Fitting an antibody loop to ARAD1D48334p

A single tyrosine stands out in this site on ARAD1D48334p, a protein from saccharomyceta. It sits on a strand, in a patch that also includes a helix and a run of acidic and amide side chains. The binder is an antibody Fv, numbered sequentially along each chain. All structures and binding effects here are computed, and only experiments could confirm them.

Target: MAEDGRYIVRFKASATDDEYKKTIEGIKAAGGKVTHEYTLFKGFAAYLPQGHLTTLSTHPAVDEVENDQQVHTQ

Starting binder: VH: QVQLQESGPGLVKPSETLSVTCTVSGGSSSFSEQAWGWIRQPPGKGLEWIGSIFLAEYTYYNPSLKSRVTISVDTSKNQFSLKLSSVTAADTAVYYCARPSSSWKLTTGTVTFLSAPHWGQGTLVTVSS VL: DIQMTQSPSTLSASVGDSVTITCRASQSISYYLAWYQQKPGKAPKLLIYKASNLASGVPSRFSGSGSGTEFTLTISSLQPDDFATYYCQQSYGSTTTFGQGTKLEIK

Backbone model:
């Protein structure tokens, strides 16, 4: 688990709903937590399991990954 | 609980290469699955971003320094390092390592330094004969 | 290159006062602005990110506002611990730059 914060993951507009849903399911299955799904664009905020930041940051359907400081814990 | 600590030479001669290493401890995140950055501050002056590295591989440097800067990672030691070549007195500064909040855009290969919630204590490097 | 100009450069105030520090960008930076506090001999401390969001552990008497080219940091009911130098930082686009700093001194 990447404990240093929550990440916002934005998918390309061309990404399929199936790709998006499978990504969320994979995060949950690996012990991550999806805390929010956005309605204005295809994307979510999540605490990512180990290795998932790398996977998402190189995923062809993903446009941008951002560390979301709004949910930082001490 | 992440802790960052810089170690550097204190004094570097003009025209040589300045090298500073940041040792990271604490936290439970993988060292290589994060972003790291370098910022400097000349005595009595403001802050200047030097560059960032993402996922131990993707580097992005301040354009004004890009020709002289290298950032590298040693994942076996949880360290990342800054090398700045061909130094002058203008490079005298406190050098800080940081763990920034950042974003990565796959289409442009760009790492954006959004803000820095975690800083080392800084190490002064003086460039002098 | 996006230039950040802070005003004032130095501000004198008393404990209990409310103060405002302004940061202006040479072009629109949307909300990509952070504020830091720095005390002598110490690393900067993040106060505000994305223009208006309070960083973890920062007292609520600190607040940020603005978008585009003009941003403010407001400190209400100043405490002795608040006398320090303050920096803004833009993170729009591919580079980041800091303002030149505002020194907040006790009157």
């Amino acid at each position: 688990m990447a404990e240093d914060g929550r990440y916002i993951v934005r998918f390309k507009a061309s990404a399929t709903d199936d790709e998006y849903k499978k990504t969320i399911e994979g995060i949950k299955a690996a012990g991550g937590k999806v805390t929010h799904e956005y309605t204005l664009f295809k994307g979510f905020a999540a605490y990512l399991p180990q290795g998932h930041l790398t996977t998402l940051s190189t995923h062809p359907a993903v446009d941008e990954v951002e560390n979301d400081q709004q949910v930082h814990t001490q | 609980q992440v802790q960052l600590q810089e170690s550097g030479p204190g004094l570097v001669k003009p025209s040589e290469t300045l090298s500073v290493t940041c040792t990271v401890s604490g936290g439970s995140s993988s060292f290589s699955e994060q972003a790291w950055g370098w910022i400097r501050q000349p005595p009595g002056k403001g802050l200047e971003w030097i560059g960032s590295i993402f996922l131990a591989e993707y580097t992005y440097y301040n354009p004004s320094l890009k020709s002289r800067v290298t950032i590298s990672v040693d994942t076996s030691k949880n360290q990342f390092s800054l090398k700045l070549s061909s130094v002058t007195a203008a490079d005298t500064a406190v050098y800080y390592c940081a763990r920034p909040s950042s974003s990565w855009k796959l289409t442009t290969g760009t790492v954006t330094f959004l803000s820095a919630p975690h800083w080392g204590q800084g190490t002064l490097v003086t460039v002098s004969s | 290159d996006i230039q950040m100009t802070q005003s004032p450069s130095t501000l004198s105030a008393s404990v209990g006062d409310s103060v405002t520090i302004t940061c202006r960008a040479s072009q629109s930076i949307s909300y990509y602005l952070a504020w830091y506090q720095q005390k002598p001999g110490k690393a900067p401390k993040l106060l505000i990110y994305k223009a208006s969001n309070l960083a973890s552990g920062v007292p609520s008497r600190f607040s940020g506002s603005g978008s585009g080219t003009e941003f403010t940091l407001t400190i209400s009911s100043l405490q002795p611990d608040d006398f320090a130098t303050y920096y803004c930082q833009q993170s729009y686009g591919s580079t980041t730059t800091f303002g030149q700093g505002t020194k907040l001194e006790i009157k």

Each step makes substitutions in the reference, the best design so far.

What happens with heavy E33G/S102W/W104L/P117Q, the first in CDR-H1 and the rest in CDR-H3? The starting design has no reliable placement, so the old residues have no known partners. The set is predicted to be beneficial and becomes the reference. Heavy Trp102 lies against target Tyr7, Leu53 and Asn67. Its backbone hydrogen-bonds to that of Asn67, as heavy Leu104's does to target Val65. Heavy Gln117 grazes target Gln70, while heavy Gly33 makes no lasting contact. The loop appears to pair with a target strand, though no single substitution can claim the gain.

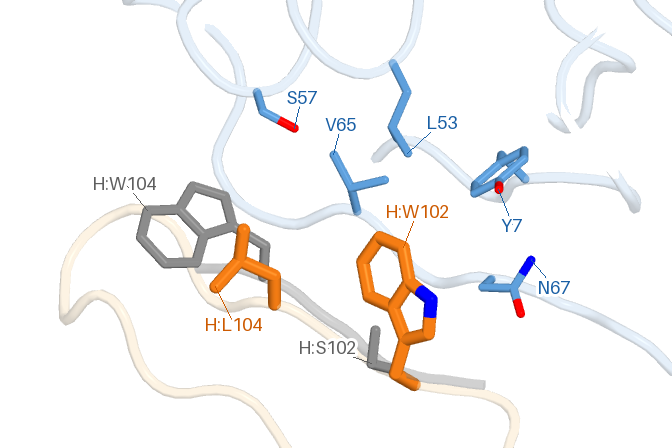
Heavy S102W and W104L near target Tyr7, Leu53, Ser57, Val65 and Asn67, with old side chains gray, new ones orange and target residues blue. In every panel, a dashed line is a polar contact in that particular model; the text goes by what most predictions agree on, which may be fewer bonds.

How does heavy S30H/S103K/T107Y fare with light K50S? Heavy Ser103 hydrogen-bonds to target Glu64 and touches Glu66, which forms a salt bridge with light Lys50 in CDR-L2. Heavy Thr107 brushes target Lys12 and Asp63; heavy Ser30 has no regular partner. The combination is predicted to be strongly deleterious. The binder can no longer be placed reliably, perhaps because it gives up polar links to the glutamates.

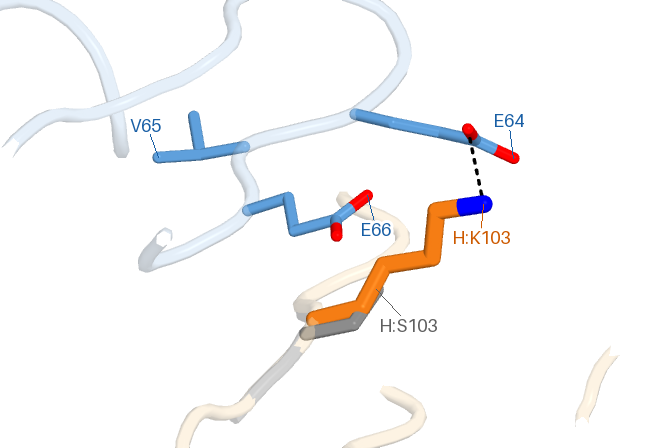
Heavy S103K with target Glu64, Val65 and Glu66.

What about heavy S103P/Q117L, replacing the serine beside target Glu64 and the glutamine at the edge of target Gln70? This pair is predicted to be strongly deleterious, and no dependable pose emerges. Proline is a plausible cause: it lacks a backbone NH and fits poorly between residues that pair like a strand.

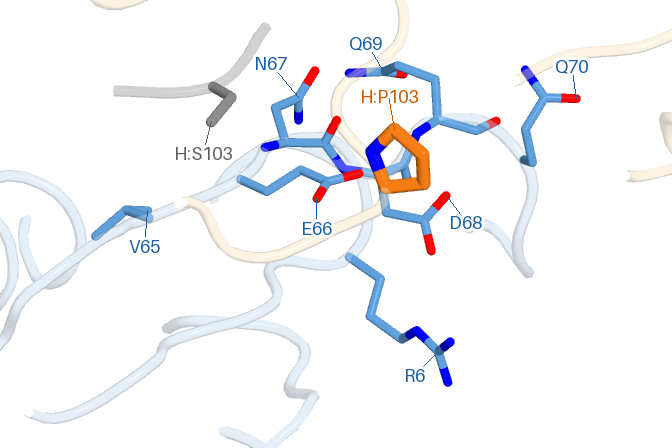
Heavy S103P, with the variant laid onto the earlier pose, near target Arg6 and Val65 through Gln70.

How do the conservative substitutions heavy W102F/K105R behave? Trp102 covers target Tyr7, Leu53 and Asn67, and Lys105 forms a salt bridge with target Asp63. Together they are predicted to be deleterious. Phe102 holds only Asn67, Arg105 turns to target Glu64, and heavy Ser101 loses its hydrogen bond to the target Gln69 backbone. Either the reduced burial or the moved charge could be responsible.

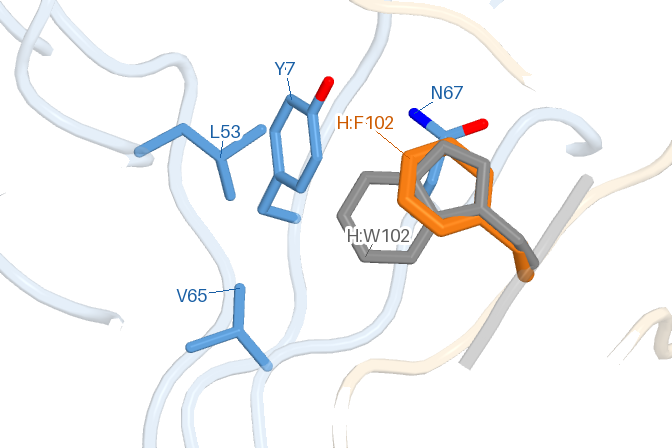
Heavy W102F with target Tyr7, Leu53, Val65 and Asn67.

What comes of heavy Q117I with light K50I? The glutamine skims target Gln70, and the lysine pairs with target Glu66. The effect is predicted to be strongly deleterious, leaving the binding mode unresolved. Both variants lacking light Lys50 lose their placement, suggesting that its charge suits this acidic surface, although neither isolates it.

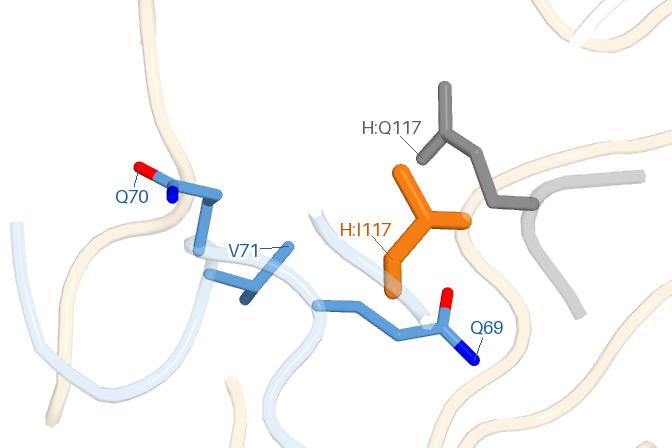
Heavy Q117I with target Gln69, Gln70 and Val71.

Where does heavy S103R/L104W lead? Ser103 contacts target Glu64 and Glu66, while Leu104 binds target Val65 through its backbone. The pair is predicted to be strongly beneficial and is the new reference. Arg103 rests against Glu64, and Trp104 keeps the backbone bond while reaching target Ser57. Heavy Trp102 adds contact with Val65, heavy Lys105 bridges to Glu64, and heavy Thr107 hydrogen-bonds to target Asp63. The whole loop seems to seat more closely, with positive charge facing the acids.

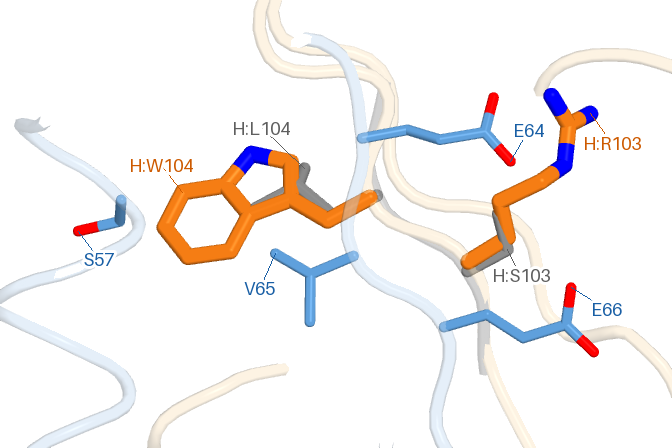
Heavy L104W and S103R with target Ser57, Glu64, Val65 and Glu66.

What follows from heavy S32N/L106V/Q117D? Leu106 nestles against target Ser57, Val62 and Asp63, sharing a backbone hydrogen bond with Asp63. Gln117 grazes target Gln69 and Gln70, and Ser32 is free. The set is predicted to be deleterious. Val106 keeps the same partners, Asn32 stays free, and Asp117 adds a glancing touch of target His72, so the contacts leave the decline unexplained.

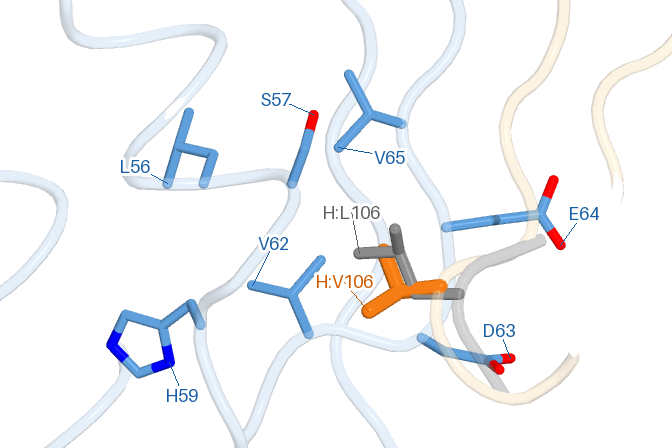
Heavy L106V with target Leu56, Ser57, His59 and Val62 through Val65.

What do larger side chains do in heavy G33R/S101I? Gly33 is at the fringe of target Tyr7 and Leu53, and Ser101 touches target Gln69. The result is predicted to be deleterious. Arg33 gains a salt bridge with target Glu3, Ile101 meets target Asn67 and Gln69, and heavy Trp102 adds a hydrogen bond to Asn67. However, heavy Arg99 and Thr107 lose their hydrogen bonds to target Gln69 and Asp63. The added bulk may disturb the loop's fit.

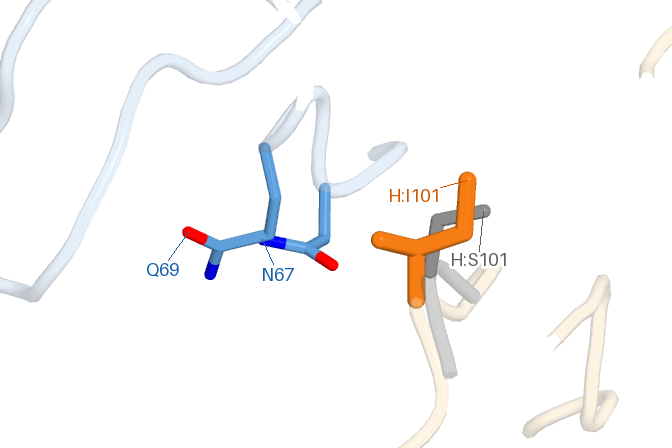
Heavy S101I with target Asn67 and Gln69.

And heavy Q34H/T107E? Gln34 in CDR-H1 lightly touches target Asp4, Tyr7 and Asn67, while Thr107 hydrogen-bonds to target Asp63. These substitutions are predicted to be deleterious. Heavy His34 and Ser28 gain hydrogen bonds to Asp4, but Glu107 puts a negative charge beside Asp63, and heavy Lys105 loses its salt bridge there. Repulsion and the broken ion pair probably outweigh the gains.

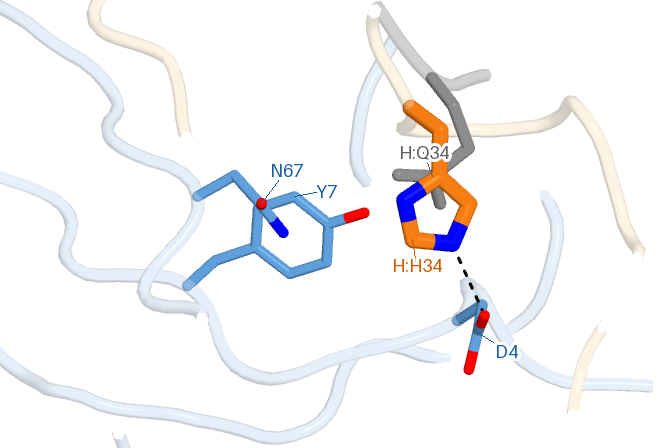
Heavy Q34H with target Asp4, Tyr7 and Asn67.

How is heavy S29V/L106W/T107L received alongside light L54P? Heavy Leu106 contacts target Ser57, Val62 and Asp63, heavy Thr107 bonds to Asp63, and heavy Ser29 brushes target Gln50. Light Leu54 has no stable partner. This set is predicted to be strongly deleterious. Trp106 keeps its backbone bond but leaves Ser57 and Val62 for target Lys12, and Leu107 loses touch. Heavy Arg103 and Lys105 release target Glu64 and Asp63, despite new CDR-H1 bonds to target Glu3 and Asp4. Tryptophan may be too large for the leucine's niche.

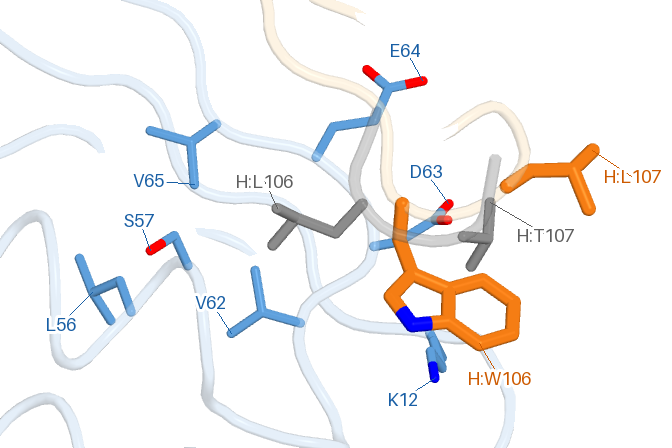
Heavy L106W and T107L with target Lys12, Leu56, Ser57 and Val62 through Val65.

What happens with heavy S101A/W102F/G109K? Ser101 touches target Gln69, Trp102 spans target Tyr7, Leu53, Val65 and Asn67, and Gly109 has no lasting contact. The trio is predicted to be beneficial and takes over as the reference. The pose shifts: Ala101 meets Asn67 and Gln69, and Phe102 retains Tyr7, Leu53 and the backbone pairing, adding another bond to Asn67. Light Tyr49 bonds to the target Gln70 backbone, heavy Arg99 loses its bond to Gln69, and Lys109 stays free. Phenylalanine now covers residues it missed earlier, so its fit probably depends on its neighbors.

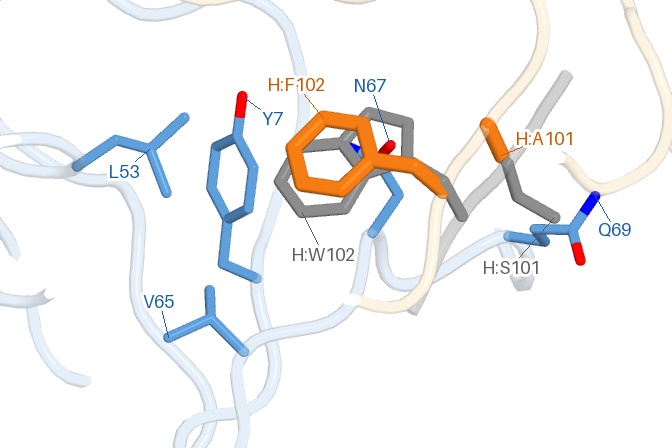
Heavy W102F and S101A with target Tyr7, Leu53, Val65, Asn67 and Gln69.

What if leucine returns, in heavy W104L/S115T? Trp104 touches target Ser57 and pairs with the target Val65 backbone, while Ser115 hydrogen-bonds to target Gln69. The change is predicted to be beneficial and gives the next reference. Both hydrogen bonds survive. In CDR-H2, heavy Phe54 now reaches target Leu53, and heavy Tyr58 lies against Ser57 and bonds to its backbone, though light Lys50 releases target Glu66. In this setting, the smaller leucine may let CDR-H2 approach the helix.

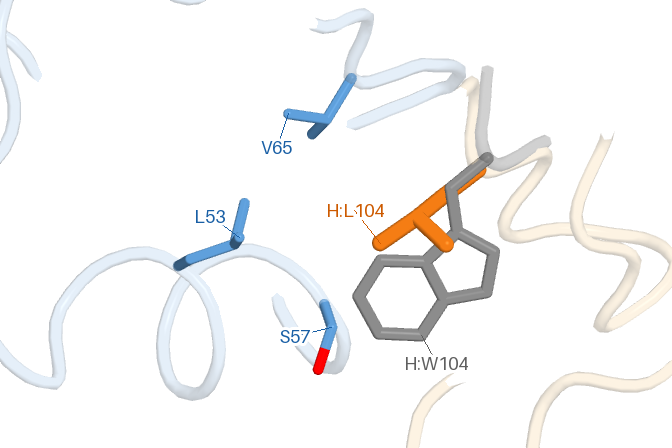
Heavy W104L with target Leu53, Ser57 and Val65.

How does heavy S30Y/S32A/K105M with light Y32F compare? Heavy Lys105 bridges target Asp63 and Glu64. Heavy Ser30, heavy Ser32 and light Tyr32 only skim target Gln50, Thr54 and Glu66, respectively. The set is predicted to be strongly deleterious. Met105 touches Glu64 without an ion pair, Tyr30 leans on Gln50, and Ala32 and Phe32 lose contact. Light Lys50 regains Glu66, but heavy Arg103 loses its bridge there and heavy Tyr58 leaves target Ser57. Removing charge from this acidic stretch is a likely contributor.

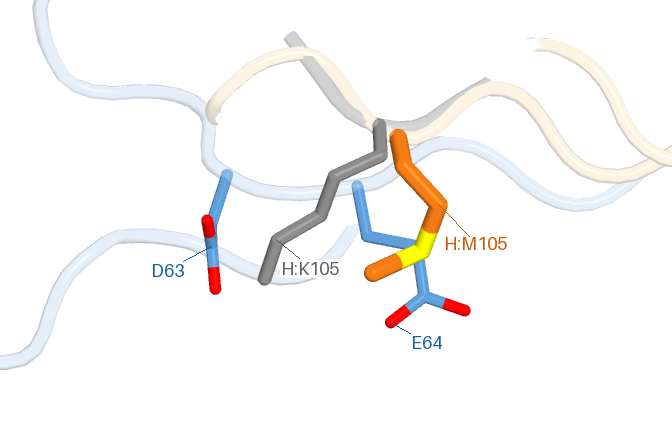
Heavy K105M with target Asp63 and Glu64.

What about heavy S30H/R99Q with the light framework substitution Y49E? Heavy Ser30 brushes target Gln50, heavy Arg99 forms a salt bridge with target Asp4, and light Tyr49 lies along target Gln69, bonding to its backbone. Their replacement is predicted to be strongly deleterious. His30 reaches target Glu3 and Gln50, Gln99 bonds to Gln69, and Glu49 touches target Gln70, while heavy Phe54 and Tyr58 leave the helix. A more negative binder plausibly suits this acidic site less well.

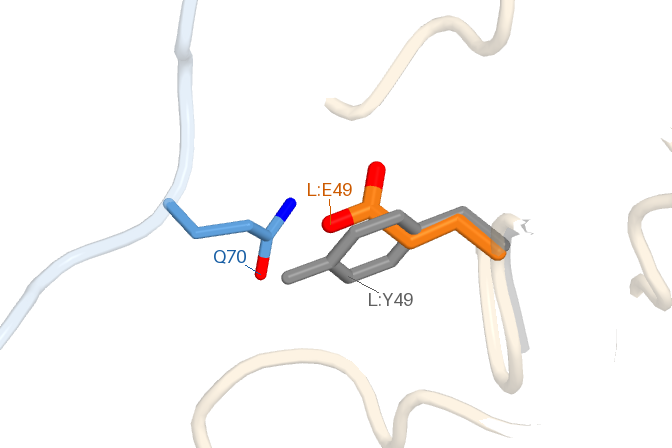
Light Y49E near target Gln70, with the old binder laid onto the new pose.

What results from heavy F102L with light S56D? Heavy Phe102 sits against target Tyr7 and Leu53 and pairs with the target Asn67 backbone; light Ser56 is free. The pair is predicted to be strongly deleterious. Leu102 keeps the backbone pairing but loses Tyr7 and Leu53, and Asp56 just reaches target Thr73. New links from heavy Ser29 to target Asp4 and heavy Arg103 to target Glu64 do not compensate, suggesting that this spot needs an aromatic ring.

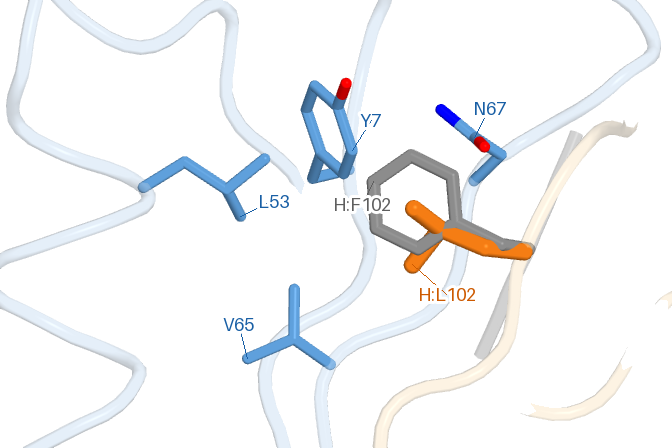
Heavy F102L with target Tyr7, Leu53, Val65 and Asn67.

The best design is therefore the reference reached with heavy W104L/S115T. It is predicted to be far better than the start, with a confidently modelled interface, and carries heavy E33G/S101A/S102F/S103R/W104L/G109K/S115T/P117Q.

Final binder: VH: QVQLQESGPGLVKPSETLSVTCTVSGGSSSFSGQAWGWIRQPPGKGLEWIGSIFLAEYTYYNPSLKSRVTISVDTSKNQFSLKLSSVTAADTAVYYCARPAFRLKLTTKTVTFLTAQHWGQGTLVTVSS VL: DIQMTQSPSTLSASVGDSVTITCRASQSISYYLAWYQQKPGKAPKLLIYKASNLASGVPSRFSGSGSGTEFTLTISSLQPDDFATYYCQQSYGSTTTFGQGTKLEIK

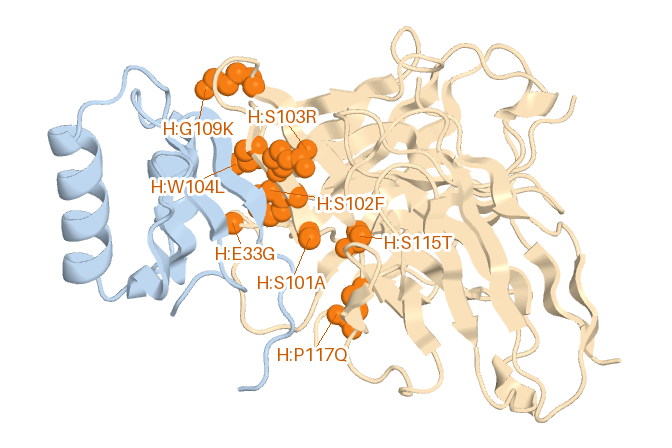
The final complex, with the target pale blue, the binder pale orange and side chains that differ from the start as orange spheres.

What does this target want? The predictions favor a CDR-H3 whose backbone at heavy 102, 104 and 106 pairs with target Asn67, Val65 and Asp63. They favor an aromatic ring at heavy 102 against target Tyr7 and Leu53, a small residue at heavy 101, and leucine at heavy 106. Heavy 104 accepts tryptophan or leucine, with leucine preferred when heavy Phe54 and Tyr58 reach the helix.

Positive side chains face the acids: heavy Arg99 at target Asp4, heavy Arg103 at Glu66, heavy Lys105 at Asp63 and Glu64, and light Lys50 at Asp68. Heavy Thr115 and light Tyr49 supply hydrogen bonds to target Gln69. Although every substitution was tried in company, the predictions argue against proline within the paired strand, acidic residues beside target Asp63, removing these positive charges, and trading central contacts for peripheral ones.